# Mutational analysis of a minibinder against UPF0235 protein G4O07_05050

The target is UPF0235 protein G4O07_05050 from Chloroflexota.

Target sequence: MPDDAGARLNIQVQPGASRNMITRYADGVLHVKIAAPPVRGKANQELVKFLSKVLGVSKSSVIIEKGTTSRRKVVLVEGMKQADAEAILGKQGKMV

Starting binder sequence: DEEEEEDFARFWSEAMRRFYDEMAANEASMSPETQAAYERMDDYLYENAEAIFEAFLAAKRRRR

Predicted structure:
């Protein structure tokens, strides 16, 4: 499909932070602090929830495609164009 | 077990804060070799977090 199944995001996660926050979006990588430890799926669950809110999509649309056990992940956001996701995320990273 | 997870979350958060603060404080004087070592340690900690959690629980239970 030319509209594609969704946007793919290269993400680097810092788990165990005090709050969820995009800290940087540069060089094709979204840097995110997540307020959950990287055990029992907690950081992954929190990441999915956070991105769904930031991007305005359902949690079921946010799928960790690669890196389930790694701080470096590929996340698919179904039903969203890459340019739209990048525009939203770039805005968040500049709110510092 | 939820209380144990919260205890670990505080432990992990404090440990990682110290780790990243140290990395940031040394960034300007850090050799490429030292920077690579920090990156490898970050990867290792994340990838082995479940094992670290289990060790944390075991150590906590022995102290009781």
């Amino acid at each position: 499909m030319p509209d594609d199944a969704g946007a793919r995001l290269n993400i680097q996660v810092q788990p165990g932070a005090s709050r969820n926050m995009i800290t940087r979006y540069a060089d094709g990588v979204l840097h995110v602090k997540i307020a959950a430890p990287p055990v029992r799926g907690k950081a992954n669950q929190e990441l999915v929830k956070f991105l769904s809110k930031v991007l305005g999509v359902s949690k079921s649309s946010v799928i960790i495609e690669k890196g389930t056990t790694s701080r470096r992940k590929v996340v698919l956001v179904e039903g969203m164009k890459q340019a739209d996701a990048e525009a939203i995320l770039g805005k968040q990273g500049k709110m510092v | 077990d939820e209380e144990e997870e919260e205890d670990f979350a505080r432990f992990w958060s404090e440990a990682m804060r110290r780790f990243y603060d140290e990395m940031a404080a040394n960034e300007a004087s850090m050799s490429p070799e030292t920077q690579a070592a920090y990156e490898r340690m970050d990867d290792y900690l994340y990838e082995n977090a479940e094992a670290i959690f289990e060790a944390f629980l075991a150590a906590k239970r022995r102290r009781r």

Every structure and effect reported here comes from computational prediction rather than measurement.

## 1. Variant S13R

The S13R mutation in binder helix 1 is predicted to help binding. S13 hydrogen bonds to the backbone of target G16, whereas arginine rests against that loop residue. A longer side chain may cover the loop well enough to outweigh the lost bond. This variant becomes the working design.

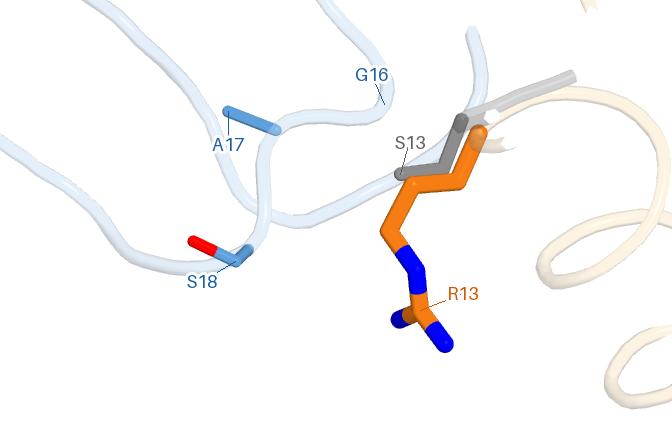
S13R beside target G16, A17 and S18, with the old side chain in gray, the new one in orange and target residues in blue. Each close-up shows one of several predicted models, with close polar atoms joined by dashes; the description keeps to bonds found in a majority of the models.

## 2. Variant D42G

When D42G is modeled in binder helix 2, the complex is essentially unaffected. D42 lies against target R71 and forms a salt bridge with it, while glycine only grazes it. A new salt bridge between binder E39 and target R72 may offset the loss. The working design keeps D42.

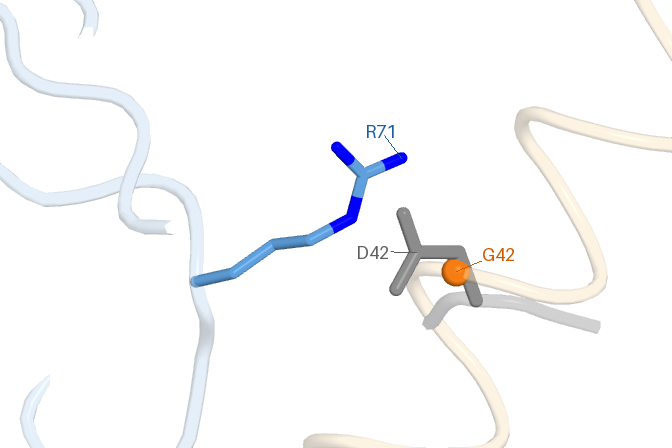
D42G shown with target R71.

## 3. Variant E50K

The E50K variant is predicted to engage the target far less strongly than the working design. In helix 2, E50 contacts target V39 and hydrogen bonds to the backbone of target R40. The lysine variant cannot be placed reliably, so repulsion from R40 and loss of that bond are only possible explanations. E50 stays.

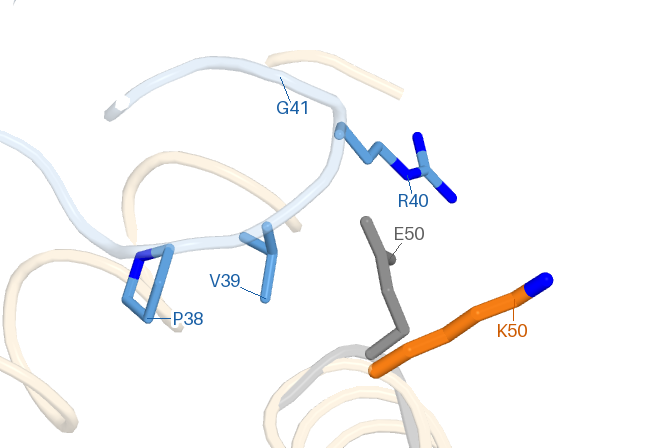
E50K beside target P38, V39, R40 and G41.

## 4. Variant R13K

Should R13K be made, recognition of the target is expected to continue largely unaltered. Binder R13 sits against target G16, and lysine lightly brushes G16, A17 and S18. Either long, basic side chain appears to suit this loop. The working design retains arginine.

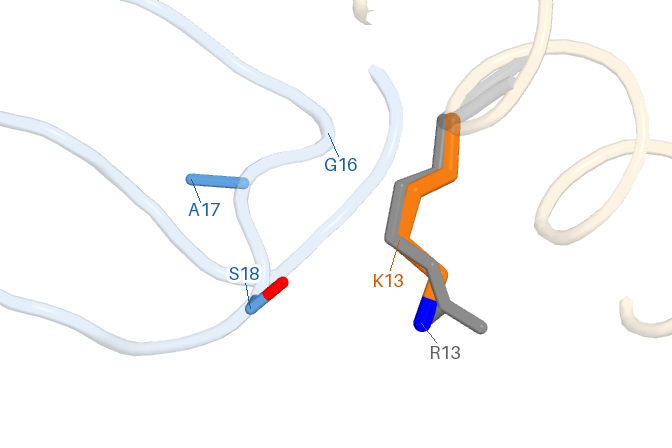
R13K near target G16, A17 and S18.

## 5. Variant F53L

The F53L mutation in helix 2 improves predicted binding. Both side chains lie against target V39 and R40, so the contacts do not explain the gain, although the smaller, aliphatic leucine may fit this loop more comfortably. F53L joins S13R in the working design.

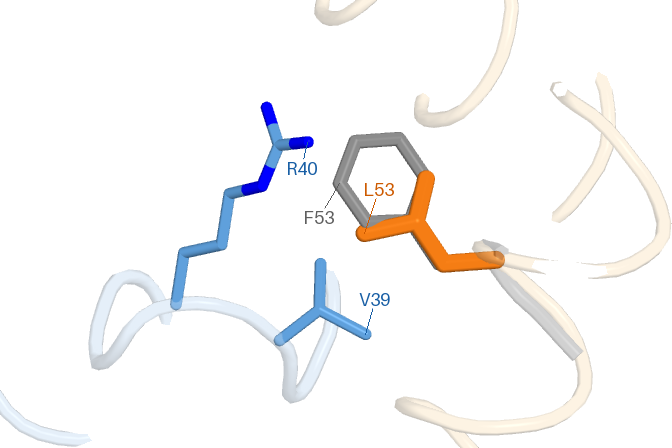
F53L with target V39 and R40.

## 6. Variant Y46W

When Y46W is modeled, the complex is greatly destabilized. From helix 2, Y46 touches target V13, P15, P38, T69, S70 and R71 and hydrogen bonds to K73. No dependable binding arrangement emerges for tryptophan, whose larger ring system may not fit among these residues. The mutation is dropped.

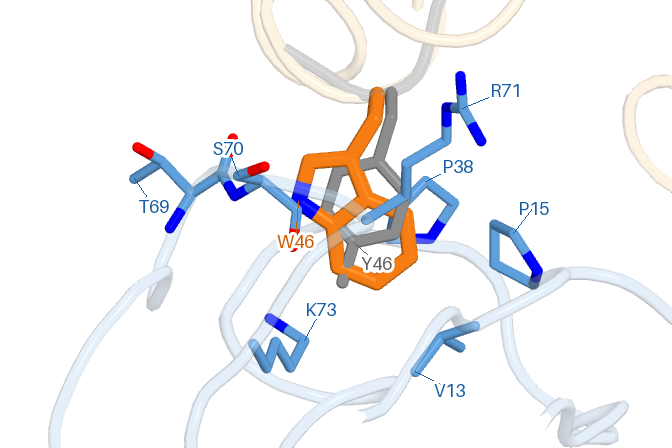
Y46W among target V13, P15, P38, T69, S70, R71 and K73.

## 7. Variant R13P

The R13P variant is computed to bind far more weakly than the working design. Binder R13 now meets target G16 and S18, but proline reaches only G16, and neighboring binder W12 loses contact with target P37. Proline lacks a backbone amide hydrogen and probably distorts helix 1. R13 remains.

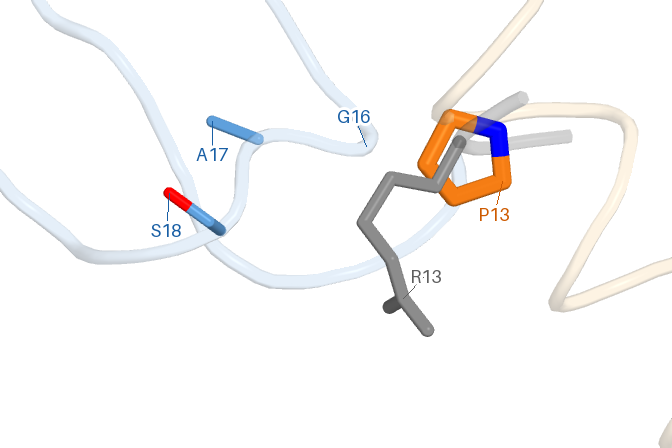
R13P alongside target G16, A17 and S18.

## 8. Variant E50G

With E50G, recognition of the target is expected to deteriorate. Glycine keeps only a faint contact with target V39 and loses the hydrogen bond to the R40 backbone. Together with E50K, this suggests that the glutamate's interactions matter, though glycine may also loosen the helix. E50 is retained.

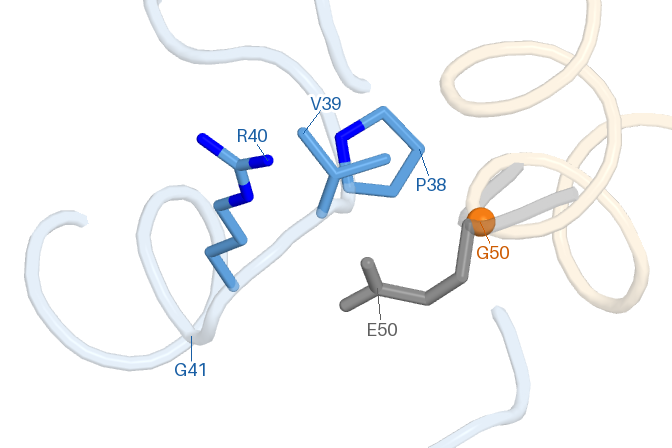
E50G near target P38, V39, R40 and G41.

## 9. Variant E39D

The E39D mutation in helix 2 is about neutral for predicted binding. The shorter aspartate preserves the backbone hydrogen bond and salt bridge with target R71 but gives up the salt bridge with R72, which therefore seems dispensable. The working design is unchanged.

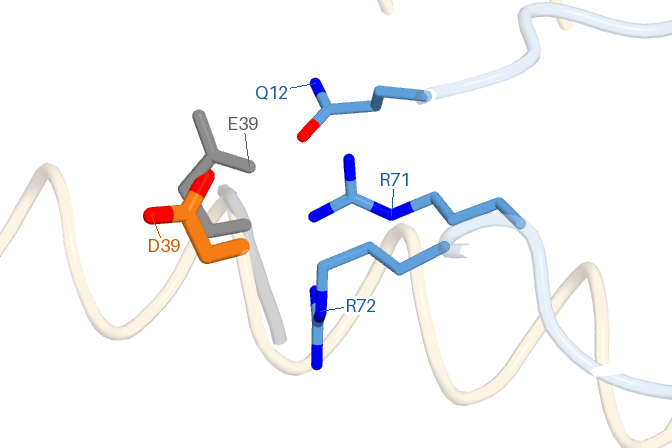
E39D with target Q12, R71 and R72.

## 10. Variant D42Y

Introducing D42Y strongly destabilizes the modeled complex. Tyrosine contacts target Q14 and R71 but loses the R71 salt bridge. Elsewhere, binder W12 parts from target P37, and binder Y46 from target V13. Since glycine is tolerated here, bulk that shifts the binder is a likelier cause than lost charge. D42 stays.

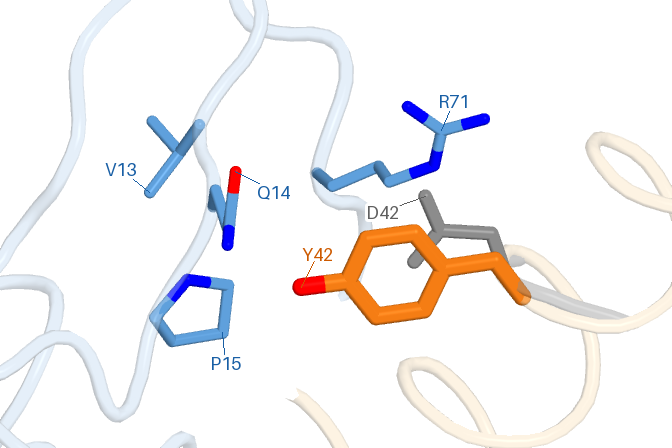
D42Y beside target V13, Q14, P15 and R71.

## 11. Variant W12Y

The W12Y variant is predicted to engage the target much more strongly than the working design. In helix 1, W12 rests on target P37 and P38. Tyrosine keeps both and adds P15 and G16, while binder M16 also gains contact with target P15. Aromatic rings pair well with prolines, and the smaller ring may let the helix settle closer. W12Y is carried forward.

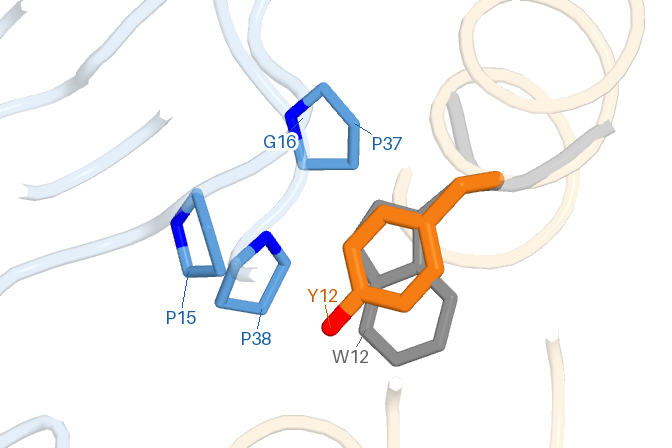
W12Y among target P15, G16, P37 and P38.

## 12. Variant D42G with Y12 and L53

Should D42G be made in the updated working design, predicted recognition again stays about the same. The salt bridge and most of the contact with target R71 disappear, this time with no gain elsewhere, suggesting that they contribute little. The mutation is not adopted.

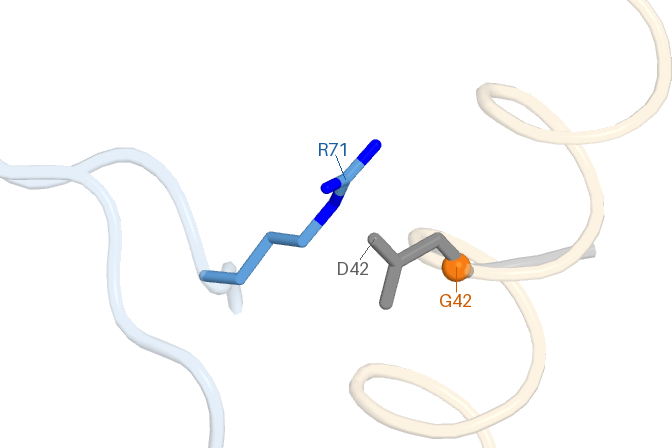
D42G next to target R71.

## 13. Variant E5R

The E5R mutation in helix 1 is predicted to hurt binding. E5 forms salt bridges with target R40 and K42. Arginine instead brings a positive charge close to R40, and binder L53 loses its contact with that residue. Charge repulsion is the likely cause, and E5 remains.

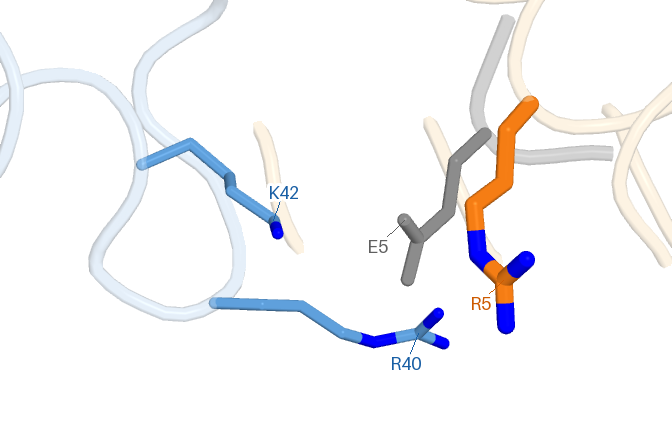
E5R with target R40 and K42.

## 14. Variant E5L

When E5L is modeled, the stability of the complex hardly changes. Leucine gives up both salt bridges and only skims target V39, R40 and K42, while binder E50 gains a possibly compensating salt bridge with target R40. Avoiding positive charge here seems to matter more than keeping an acid. The working design keeps E5.

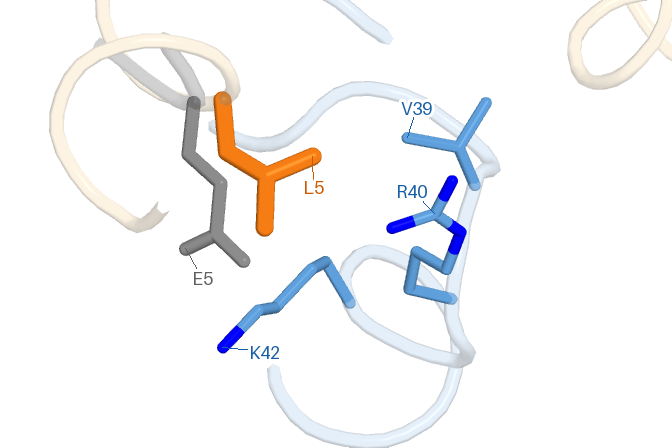
E5L near target V39, R40 and K42.

## 15. Variant E14R

The E14R variant is expected to engage the target about as strongly as the working design. Neither side chain makes a consistent target contact from this helix 1 position, which probably explains why the charge reversal is tolerated. It is not carried forward.

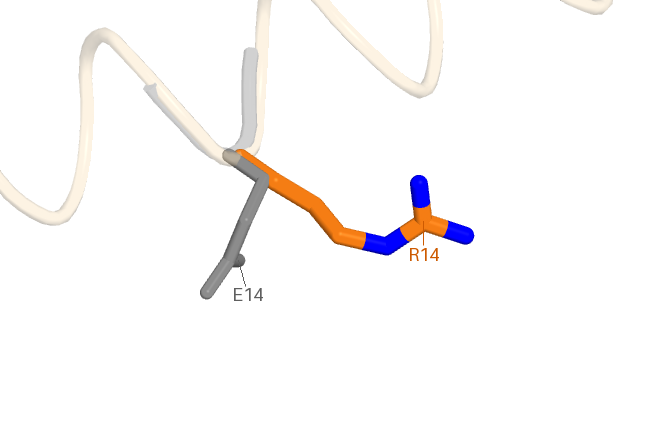
E14R, with no target residue close enough to be drawn.

## 16. Variant Y46V

With Y46V, recognition is predicted to continue much as before. Valine still meets target P15, P38 and R71 but loses V13, T69, S70 and the K73 hydrogen bond, and binder M16 separates from target P15. The contacts do not readily explain this tolerance. Given Y46W, excess size may cost more here than incomplete filling. Y46 stays.

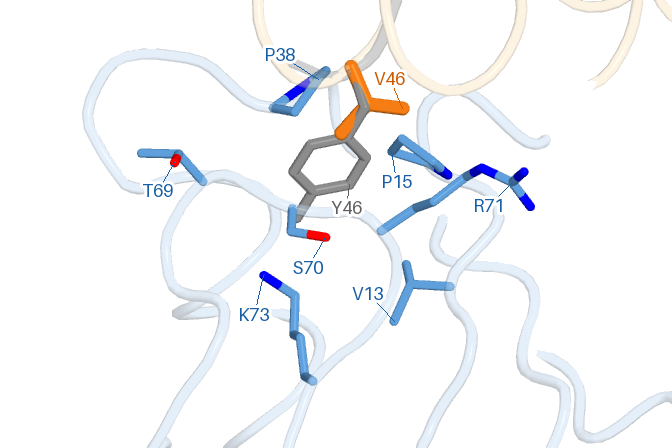
Y46V among target V13, P15, P38, T69, S70, R71 and K73.

## 17. Variant E39M

The E39M mutation is essentially neutral for computed binding. In the current working design, binder E39 makes only a backbone hydrogen bond to target R71, and methionine preserves it. As with E39D, a main-chain interaction appears insensitive to the side chain. E39 is retained.

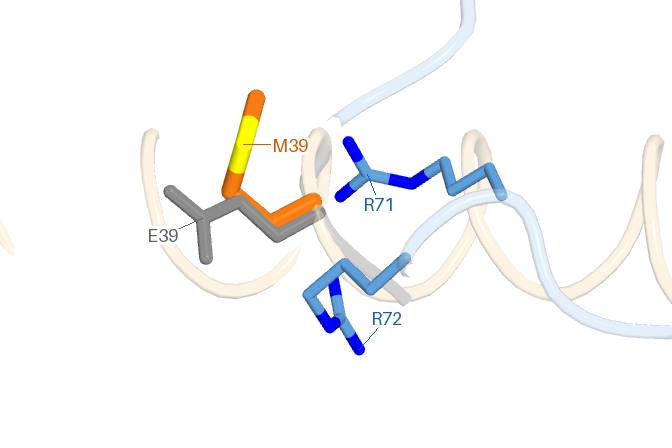
E39M beside target R71 and R72.

## Final design and target preferences

The best design combines W12Y, S13R and F53L. Its interface is confidently modeled, and its predicted binding is far better than that of the starting binder.

Final binder sequence: DEEEEEDFARFYREAMRRFYDEMAANEASMSPETQAAYERMDDYLYENAEAILEAFLAAKRRRR

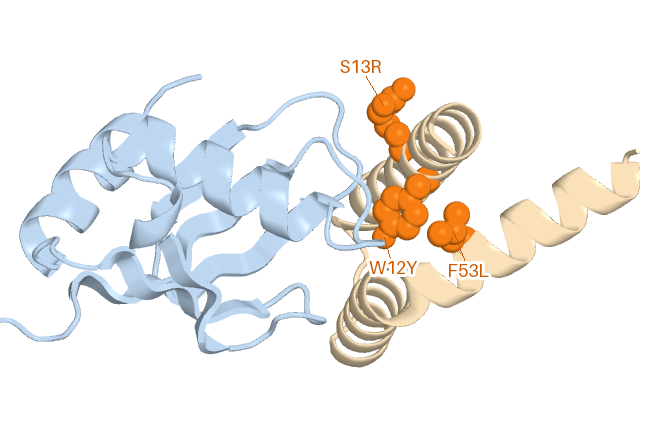
The final complex, with the target in pale blue, the binder in pale orange and the side chains changed by W12Y, S13R and F53L as orange spheres.

The predictions favor a binder whose helices cover target P15, G16 and the P37 to R40 loop. On helix 1, they prefer tyrosine to tryptophan at position 12, against the target's prolines, and a long, basic residue at 13. On helix 2, they favor glutamate at 50, which bonds to the target R40 backbone, and leucine over phenylalanine at 53. Binder position 46 makes broad contacts as tyrosine but also accepts valine. Binder F8, A9, M16, Y20 and A49 add packing, and D43 pairs with target R71 and R72, though these positions are untested.

Although the target site is basic, the acids at binder positions 5, 39 and 42 can individually give way to leucine, methionine and glycine, respectively, with little predicted effect. The predictions disfavor positive charge at binder positions 5 and 50 near target R40, glycine at 50, proline at 13, and the added bulk of tyrosine at 42 or tryptophan at 46.